A lone phenylalanine supplies the only aromatic ring on a helical face otherwise made of aliphatic, sulfur-containing, polar and charged side chains. This face belongs to the target, a four helix bundle protein from Candidatus Woesebacteria, and the binder is a nanobody. All structures and binding effects described here are computed, not measured.

Target sequence: MSSSFGGIPRSLERGGCHKITKKFPKDELYGVISQLRRASSSVPANIVEGFYRHSTKELINFLFNARGSTGEVIYFLLLSKDLGYIDQERYIKMREKCELLAMSINALINSLNKK

Starting nanobody: QVQLVESGGGPVEAGGSLRLSCAASGRTSDIFLMAWFRQAPGKEREFLSVLAWEGGSTSIADSVKGRFTMSRDPAKITVYLQMNGLKPEDTAVYYCAAVSVSNLGSFLSGDDGFDWGQGTQVTVSS

The two are predicted to dock like this:
Amino acid sequence: MSSSFGGIPRSLERGGCHKITKKFPKDELYGVISQLRRASSSVPANIVEGFYRHSTKELINFLFNARGSTGEVIYFLLLSKDLGYIDQERYIKMREKCELLAMSINALINSLNKK
Amino acid sequence: QVQLVESGGGPVEAGGSLRLSCAASGRTSDIFLMAWFRQAPGKEREFLSVLAWEGGSTSIADSVKGRFTMSRDPAKITVYLQMNGLKPEDTAVYYCAAVSVSNLGSFLSGDDGFDWGQGTQVTVSS
Repeated sequence: MSSSFGGIPRSLERGGCHKITKKFPKDELYGVISQLRRASSSVPANIVEGFYRHSTKELINFLFNARGSTGEVIYFLLLSKDLGYIDQERYIKMREKCELLAMSINALINSLNKK
Repeated sequence: QVQLVESGGGPVEAGGSLRLSCAASGRTSDIFLMAWFRQAPGKEREFLSVLAWEGGSTSIADSVKGRFTMSRDPAKITVYLQMNGLKPEDTAVYYCAAVSVSNLGSFLSGDDGFDWGQGTQVTVSS
């Protein structure tokens, strides 16, 4: 079993969609802002946590969680676009990043399942 | 910090082939994905392909599917873009990019988050 991701467990940058939500209306602080930031931060957090685990089964489970959180990011980006908080161009660019990440997570899961 | 160096670009006649290379160095143990993009003059940067570093699985954009393929050599920490059936419309600067696990937060925040190469010019004459 090989894993090339074991080198940086707790040094991930403060992340998620913190920067793009700074311009959202403040009445969304506990709504869309909170949900988008939570989902986007959960993606790298689950990946790092999985690499701290001893078993391939546990790593795969954390990767499933990261994939789910990536889907949540896509959803809240779409909602933010529909509510007018981000424009179509920004939504498309960020959705494409999330899709690239989801494809990579899927490929990693598939590689770990091959024995 | 991952340093990326593309090579293999140049002039080519329509219908020809080129193989681009992108060698990664520096802190390469942290790479999560690598990707190829291109940018034609006056156009936005276009995604072409992505490779998940662990395992080497790839996905190719529909616009070049069947003509372009991406691969890797894990021993050399290098990815390739094999381009066949080249057309004048493929003329562009081709960029290699990488996302490290440590940069996933920036990647998802709307900041770029890619480590980018300098690019290599591909020019397809008719």

Residues are numbered sequentially along each chain, not by an antibody scheme.

## Ser57→Gly + Ser109→Arg

The first mutant replaces binder serines in CDR2 and CDR3, whose contacts are unknown because the starting nanobody cannot be placed reliably. The pair is predicted to be strongly stabilizing for binding and is carried forward. Gly57 grazes target Ala107 and Ser111, while Arg109 brushes target Ser40, Ser41, Arg90 and Met94. Glycine's flexibility or arginine's reach may help, but such light contacts explain little.

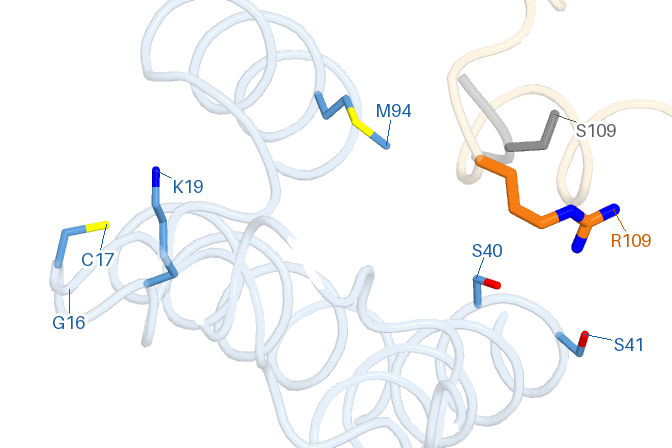
Ser109→Arg near target Ser40, Ser41 and Met94, with the old side chain gray, the new one orange and target residues blue. Here and below, any dashes link polar atoms that lie close in one sampled model; a bond that most other predictions lack is treated as absent in the text.

## Phe32→Trp + Gly110→Lys

Binder Phe32, in CDR1, rests on target Ile47, Phe51, Leu101 and Ile105, while Gly110, in CDR3, skims target Met94 and Lys97. Relative to the best design so far, the pair is predicted to favor complex formation, and both mutations are kept. Trp32 adds contact with target Leu108 and a hydrogen bond to target Ser104. Lys110 takes over from binder Asp111 in making a backbone hydrogen bond to target Lys97, and binder Arg109 now hydrogen-bonds to target Ser40. This comparison cannot divide the credit.

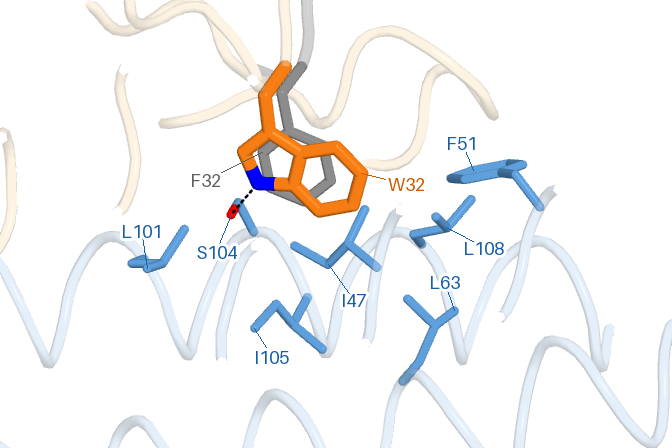
Phe32→Trp among target Ile47, Phe51, Leu101, Ser104, Ile105 and Leu108.

## Ser59→Asn + Asp111→Glu

Ser59, in CDR2, lies against target Met103, and Asp111, in CDR3, forms a salt bridge with target Arg90. With both mutations in place, predicted binding is far weaker than for the best design so far, and they are discarded. No reliable complex emerges. Charge is conserved, so the extra length of either side chain may be responsible.

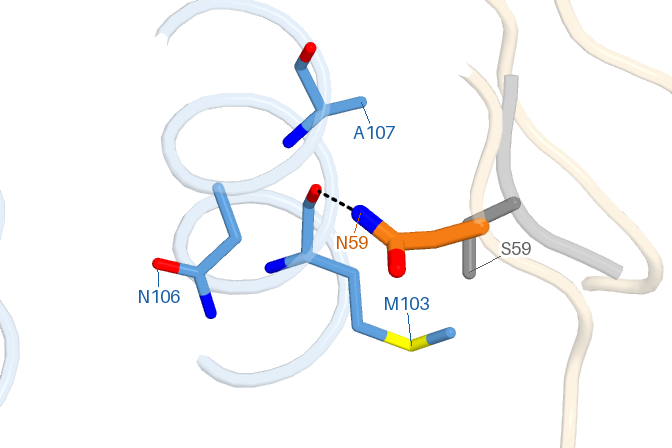
Ser59→Asn beside target Met103, Asn106 and Ala107.

## Leu33→Phe

Leu33, in CDR1, contacts target Leu100 and Ser104. Phenylalanine here is computed to be strongly destabilizing for binding and is not kept. The nanobody loses its defined placement, perhaps because the ring is hard to accommodate in the loop as it stands, next to binder Trp32.

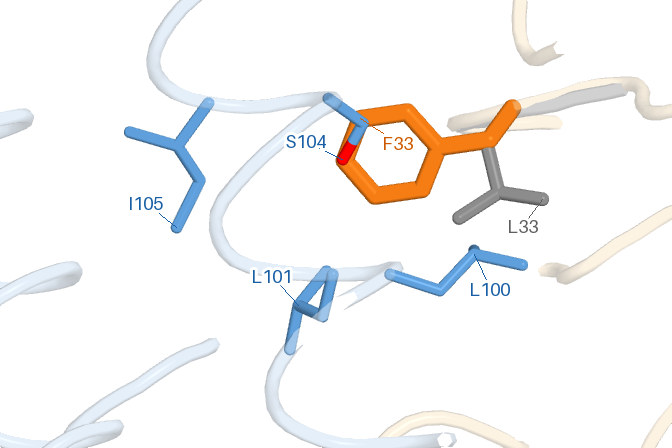
Leu33→Phe, overlaid on the earlier design's pose, near target Leu100, Leu101 and Ser104.

## Trp32→Phe + Leu33→Ile

Binder Trp32 covers the hydrophobic patch around target Ile47 and hydrogen-bonds to target Ser104, while binder Leu33 meets target Leu100 and Ser104. Against the best design so far, the pair seems in the model to disfavor complex formation, and it is dropped. Phe32 retains only target Ile47, Leu101 and Ile105, and Ile33 scarcely reaches leucine's former partners. Looser CDR1 packing is a plausible cause.

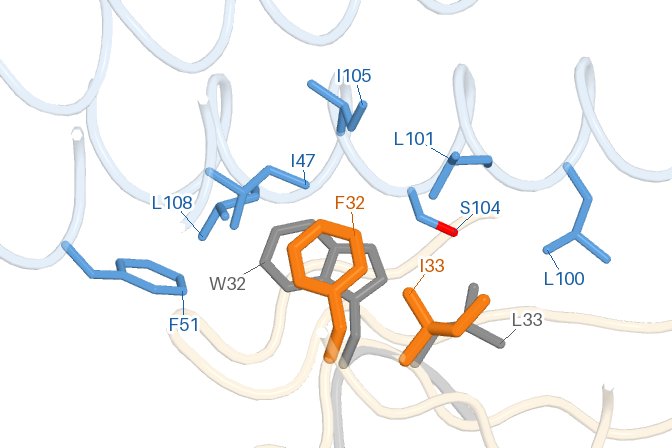
Trp32→Phe + Leu33→Ile facing target Ile47, Leu100, Leu101, Ser104 and Ile105.

## Leu104→Ile

Binder Leu104, in CDR3, sits against target Pro44 and Leu101. With isoleucine in place, binding is expected to be much weaker than for the best design so far, so leucine stays. The mutant has no dependable binding mode. Since the two residues are isomers, shape probably matters: isoleucine branches nearer the backbone and may distort the loop.

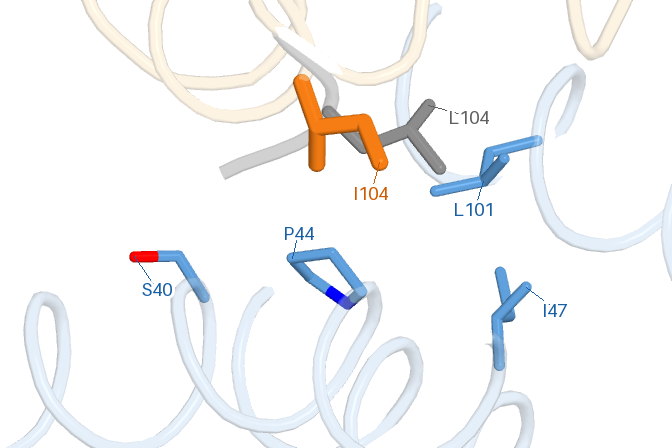
Leu104→Ile, overlaid on the earlier pose, near target Pro44, Ile47 and Leu101.

## Ala52→Pro + Glu54→Ser

In CDR2, Ala52 touches target Ser104 and Leu108, and Glu54 leans on target Phe51. The predicted verdict is a large destabilization of binding, and neither mutation is retained. The docking becomes uncertain. Proline may strain the backbone, or serine may be too short to cover the target's ring.

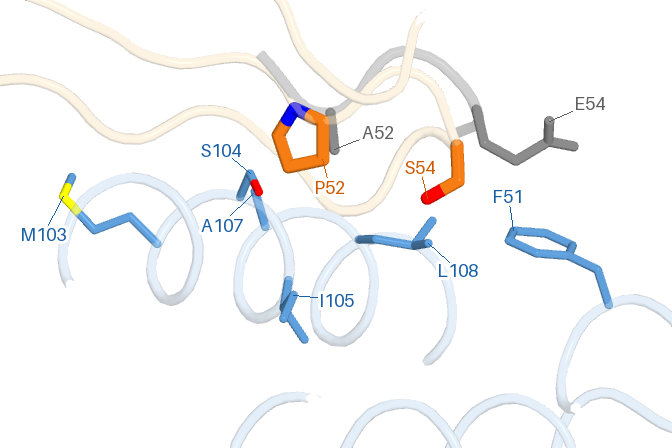
Ala52→Pro + Glu54→Ser, overlaid on the earlier pose, near target Phe51, Ser104 and Leu108.

## Ala35→Phe + Leu108→Phe

Ala35, in CDR1, just reaches target Leu100, whereas binder Leu108, in CDR3, nestles among target Ser40, Val43, Val73, Cys98 and Leu101. Relative to the best design so far, the pair is predicted to disfavor complex formation heavily and is set aside. No convincing pose remains, and either ring could be overcrowding its surroundings.

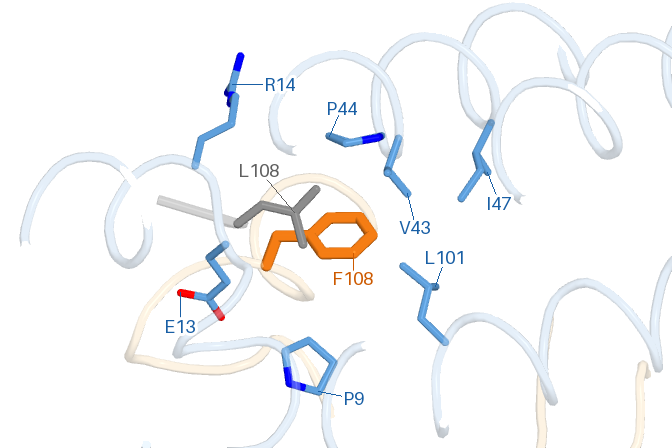
Binder Leu108→Phe with target Val43, Pro44, Ile47 and Leu101.

## Thr58→Trp + Leu108→Phe

Thr58, in CDR2, makes glancing contact with target Ala107, and binder Leu108 occupies the pocket around target Val43 and Cys98. With these mutations in place, modelled binding falls far below that of the best design so far, which stands. Placement is again unreliable. Suspicion falls on the shared Phe108, although neither mutant isolates it.

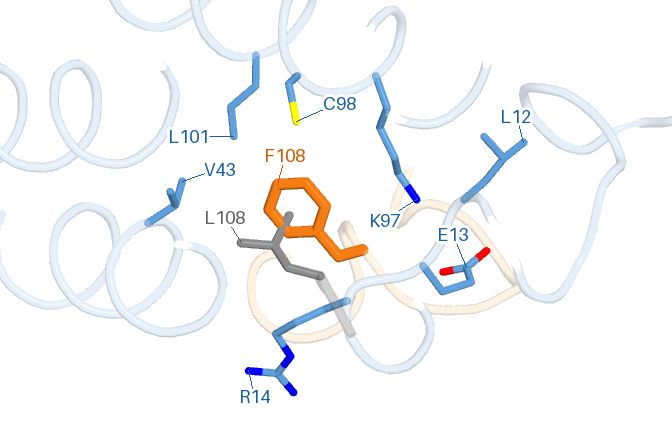
Binder Leu108→Phe with target Val43, Lys97, Cys98 and Leu101.

## Glu54→Asp + Leu108→Asp

Binder Glu54 lies along target Phe51, and binder Leu108 fills its largely nonpolar pocket. The two aspartates are computed to destabilize binding severely and are rejected. The model finds no trustworthy arrangement. Burying a carboxylate is probably costly, though shortening residue 54 may contribute.

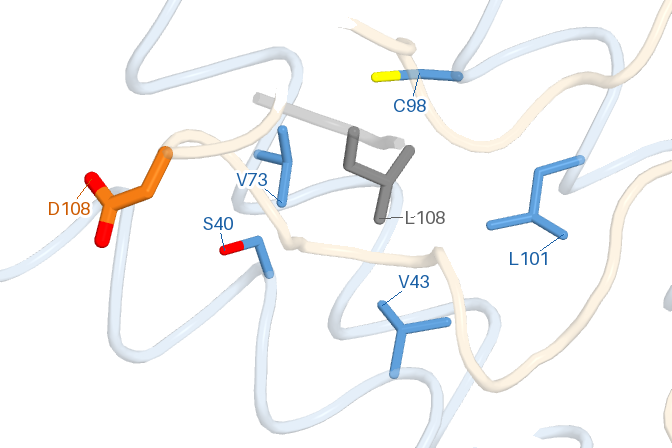
Binder Leu108→Asp, overlaid on the earlier pose, among target Ser40, Val43, Val73, Cys98 and Leu101.

## Trp32→Phe

Binder Trp32 contacts target Ile47, Phe51, Leu101, Ile105 and Leu108 and hydrogen-bonds to target Ser104. Compared with the best design so far, reverting it is predicted to favor complex formation, and the reversion is adopted. Phe32 keeps the aliphatic partners but gives up target Phe51 and the hydrogen bond, so the contacts alone do not explain the gain. The smaller ring may fit more easily. The result also traces the earlier gain to Gly110→Lys, and the loss in the CDR1 double mutant to Leu33→Ile.

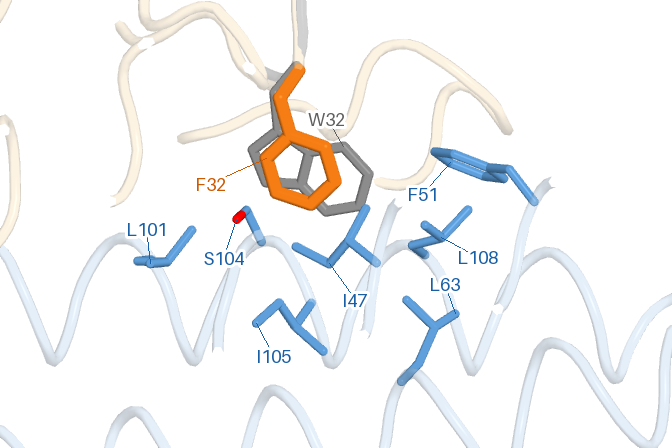
Trp32→Phe among target Ile47, Phe51, Leu101, Ser104, Ile105 and Leu108.

## Ser59→Arg + Phe114→Ala

Binder Ser59 adjoins target Met103, and Phe114, in CDR3, covers target Lys97 and Leu100. With both replaced, expected binding is far weaker than for the best design so far, and the mutant is abandoned. It has no well-defined pose. Removing the ring may leave a hydrophobic gap, or position 59 may resist larger side chains.

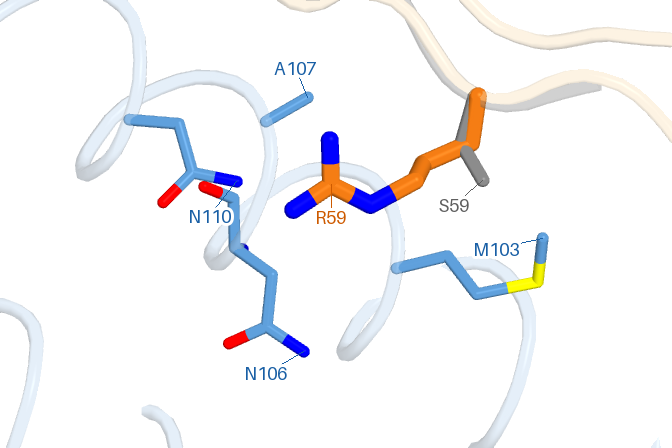
Ser59→Arg, overlaid on the earlier pose, near target Met103, Asn106, Ala107 and Asn110.

## Leu108→Ala

This mutation trims binder Leu108, which reaches target Ser40, Val43, Val73, Cys98 and Leu101. It is predicted to be highly destabilizing for binding, and leucine is retained. Alanine makes no lasting contact and the nanobody shifts: binder Phe107 moves onto target Met94 and Cys98, and binder Arg109 loses its hydrogen bond to target Ser40. Leucine thus appears to anchor CDR3.

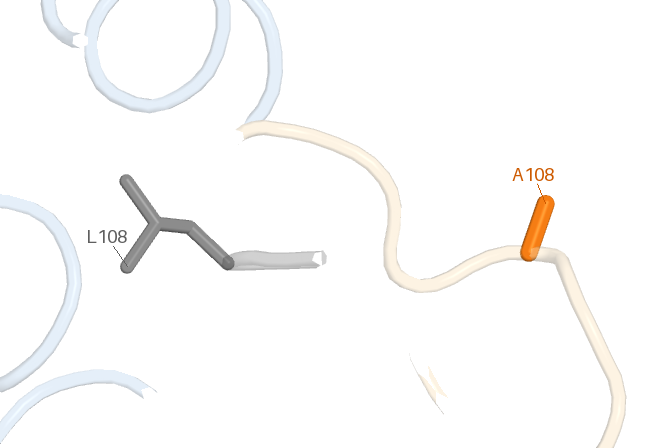
Binder Leu108→Ala, with the old binder overlaid on the new pose and no target residue near enough to draw.

## Leu33→Phe beside Phe32

Binder Leu33 now rests on target Leu100, Leu101 and Ser104. Relative to the best design so far, phenylalanine is computed to favor complex formation, and it is kept. The ring meets the same partners, perhaps covering them more fully, while binder Ala52 gains target Ala107 and binder Ser59 leaves target Met103. The same mutation fared far worse beside Trp32, suggesting that these neighbors share limited space.

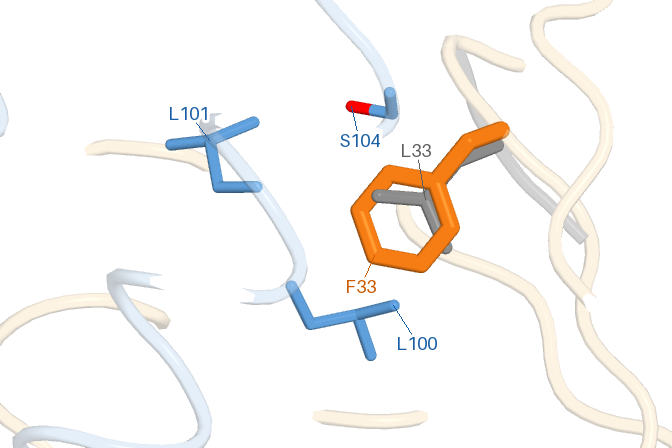
Leu33→Phe against target Leu100, Leu101 and Ser104.

## Val50→Ile + Leu108→Trp

Val50, in CDR2, contacts target Leu100 and Met103, and binder Leu108 contacts target Ser40, Val43, Cys98 and Leu101. With both enlarged, predicted binding is much weaker than for the best design so far, and neither mutation is kept. Ile50 adds target Ser104 and Trp108 preserves leucine's partners, but binder Phe33 loses its packing against target Leu100, as does binder Arg109 against target Ser40. The added bulk may prop the surfaces apart.

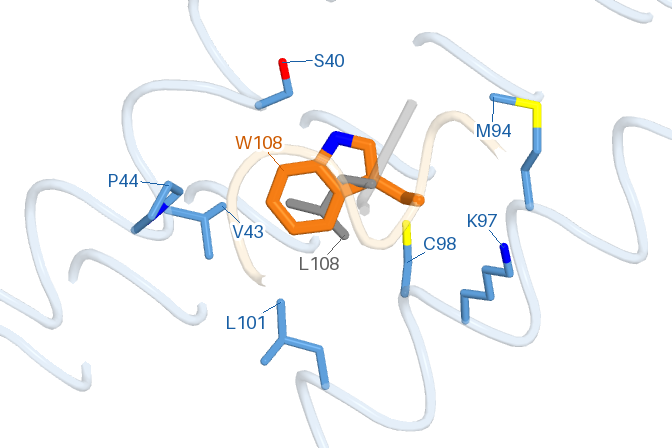
Binder Leu108→Trp among target Ser40, Val43, Cys98 and Leu101.

## The resulting interface

The best design overall carries Leu33→Phe + Ser57→Gly + Ser109→Arg + Gly110→Lys. Its interface is modelled with confidence, and its predicted binding far exceeds that of the start.

Final nanobody: QVQLVESGGGPVEAGGSLRLSCAASGRTSDIFFMAWFRQAPGKEREFLSVLAWEGGGTSIADSVKGRFTMSRDPAKITVYLQMNGLKPEDTAVYYCAAVSVSNLGSFLRKDDGFDWGQGTQVTVSS

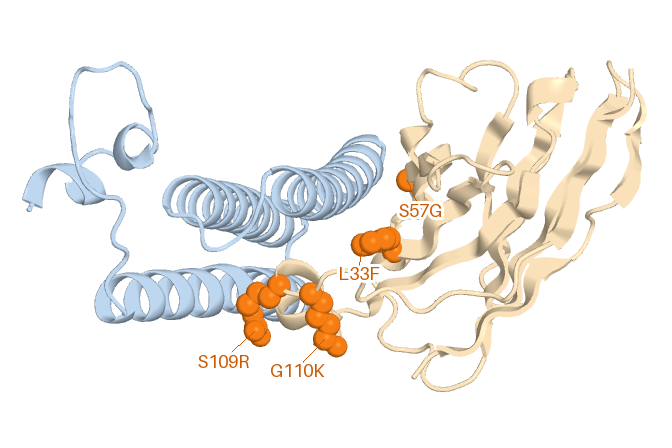
The final complex, with the target pale blue, the binder pale orange and side chains that differ from the start as orange spheres.

The predictions favor closely fitted hydrophobic side chains around target Leu100 and Leu101. In CDR1, this means phenylalanine at both 32 and 33. In CDR3, it means leucine at 104 against target Pro44 and leucine at 108 between target Val43 and Cys98. Binder Phe47, Val50, Ala52 and Phe114 extend this surface, and binder Glu54 meets the target's lone ring, though none is tested alone.

Polar contacts complete the modelled interface. Binder Lys110 is preferred to glycine and joins binder Phe107 and Asp112 in backbone hydrogen bonds to target Lys97. Binder Arg109 hydrogen-bonds to target Ser40, and binder Asp111 pairs with target Arg90.

On the binder, the predictions disfavor isoleucine at 33 or 104, tryptophan at 32 beside Phe33, and truncation of Leu108. Aromatic or acidic residues at 108 also look unpromising, although they appear only in double mutants.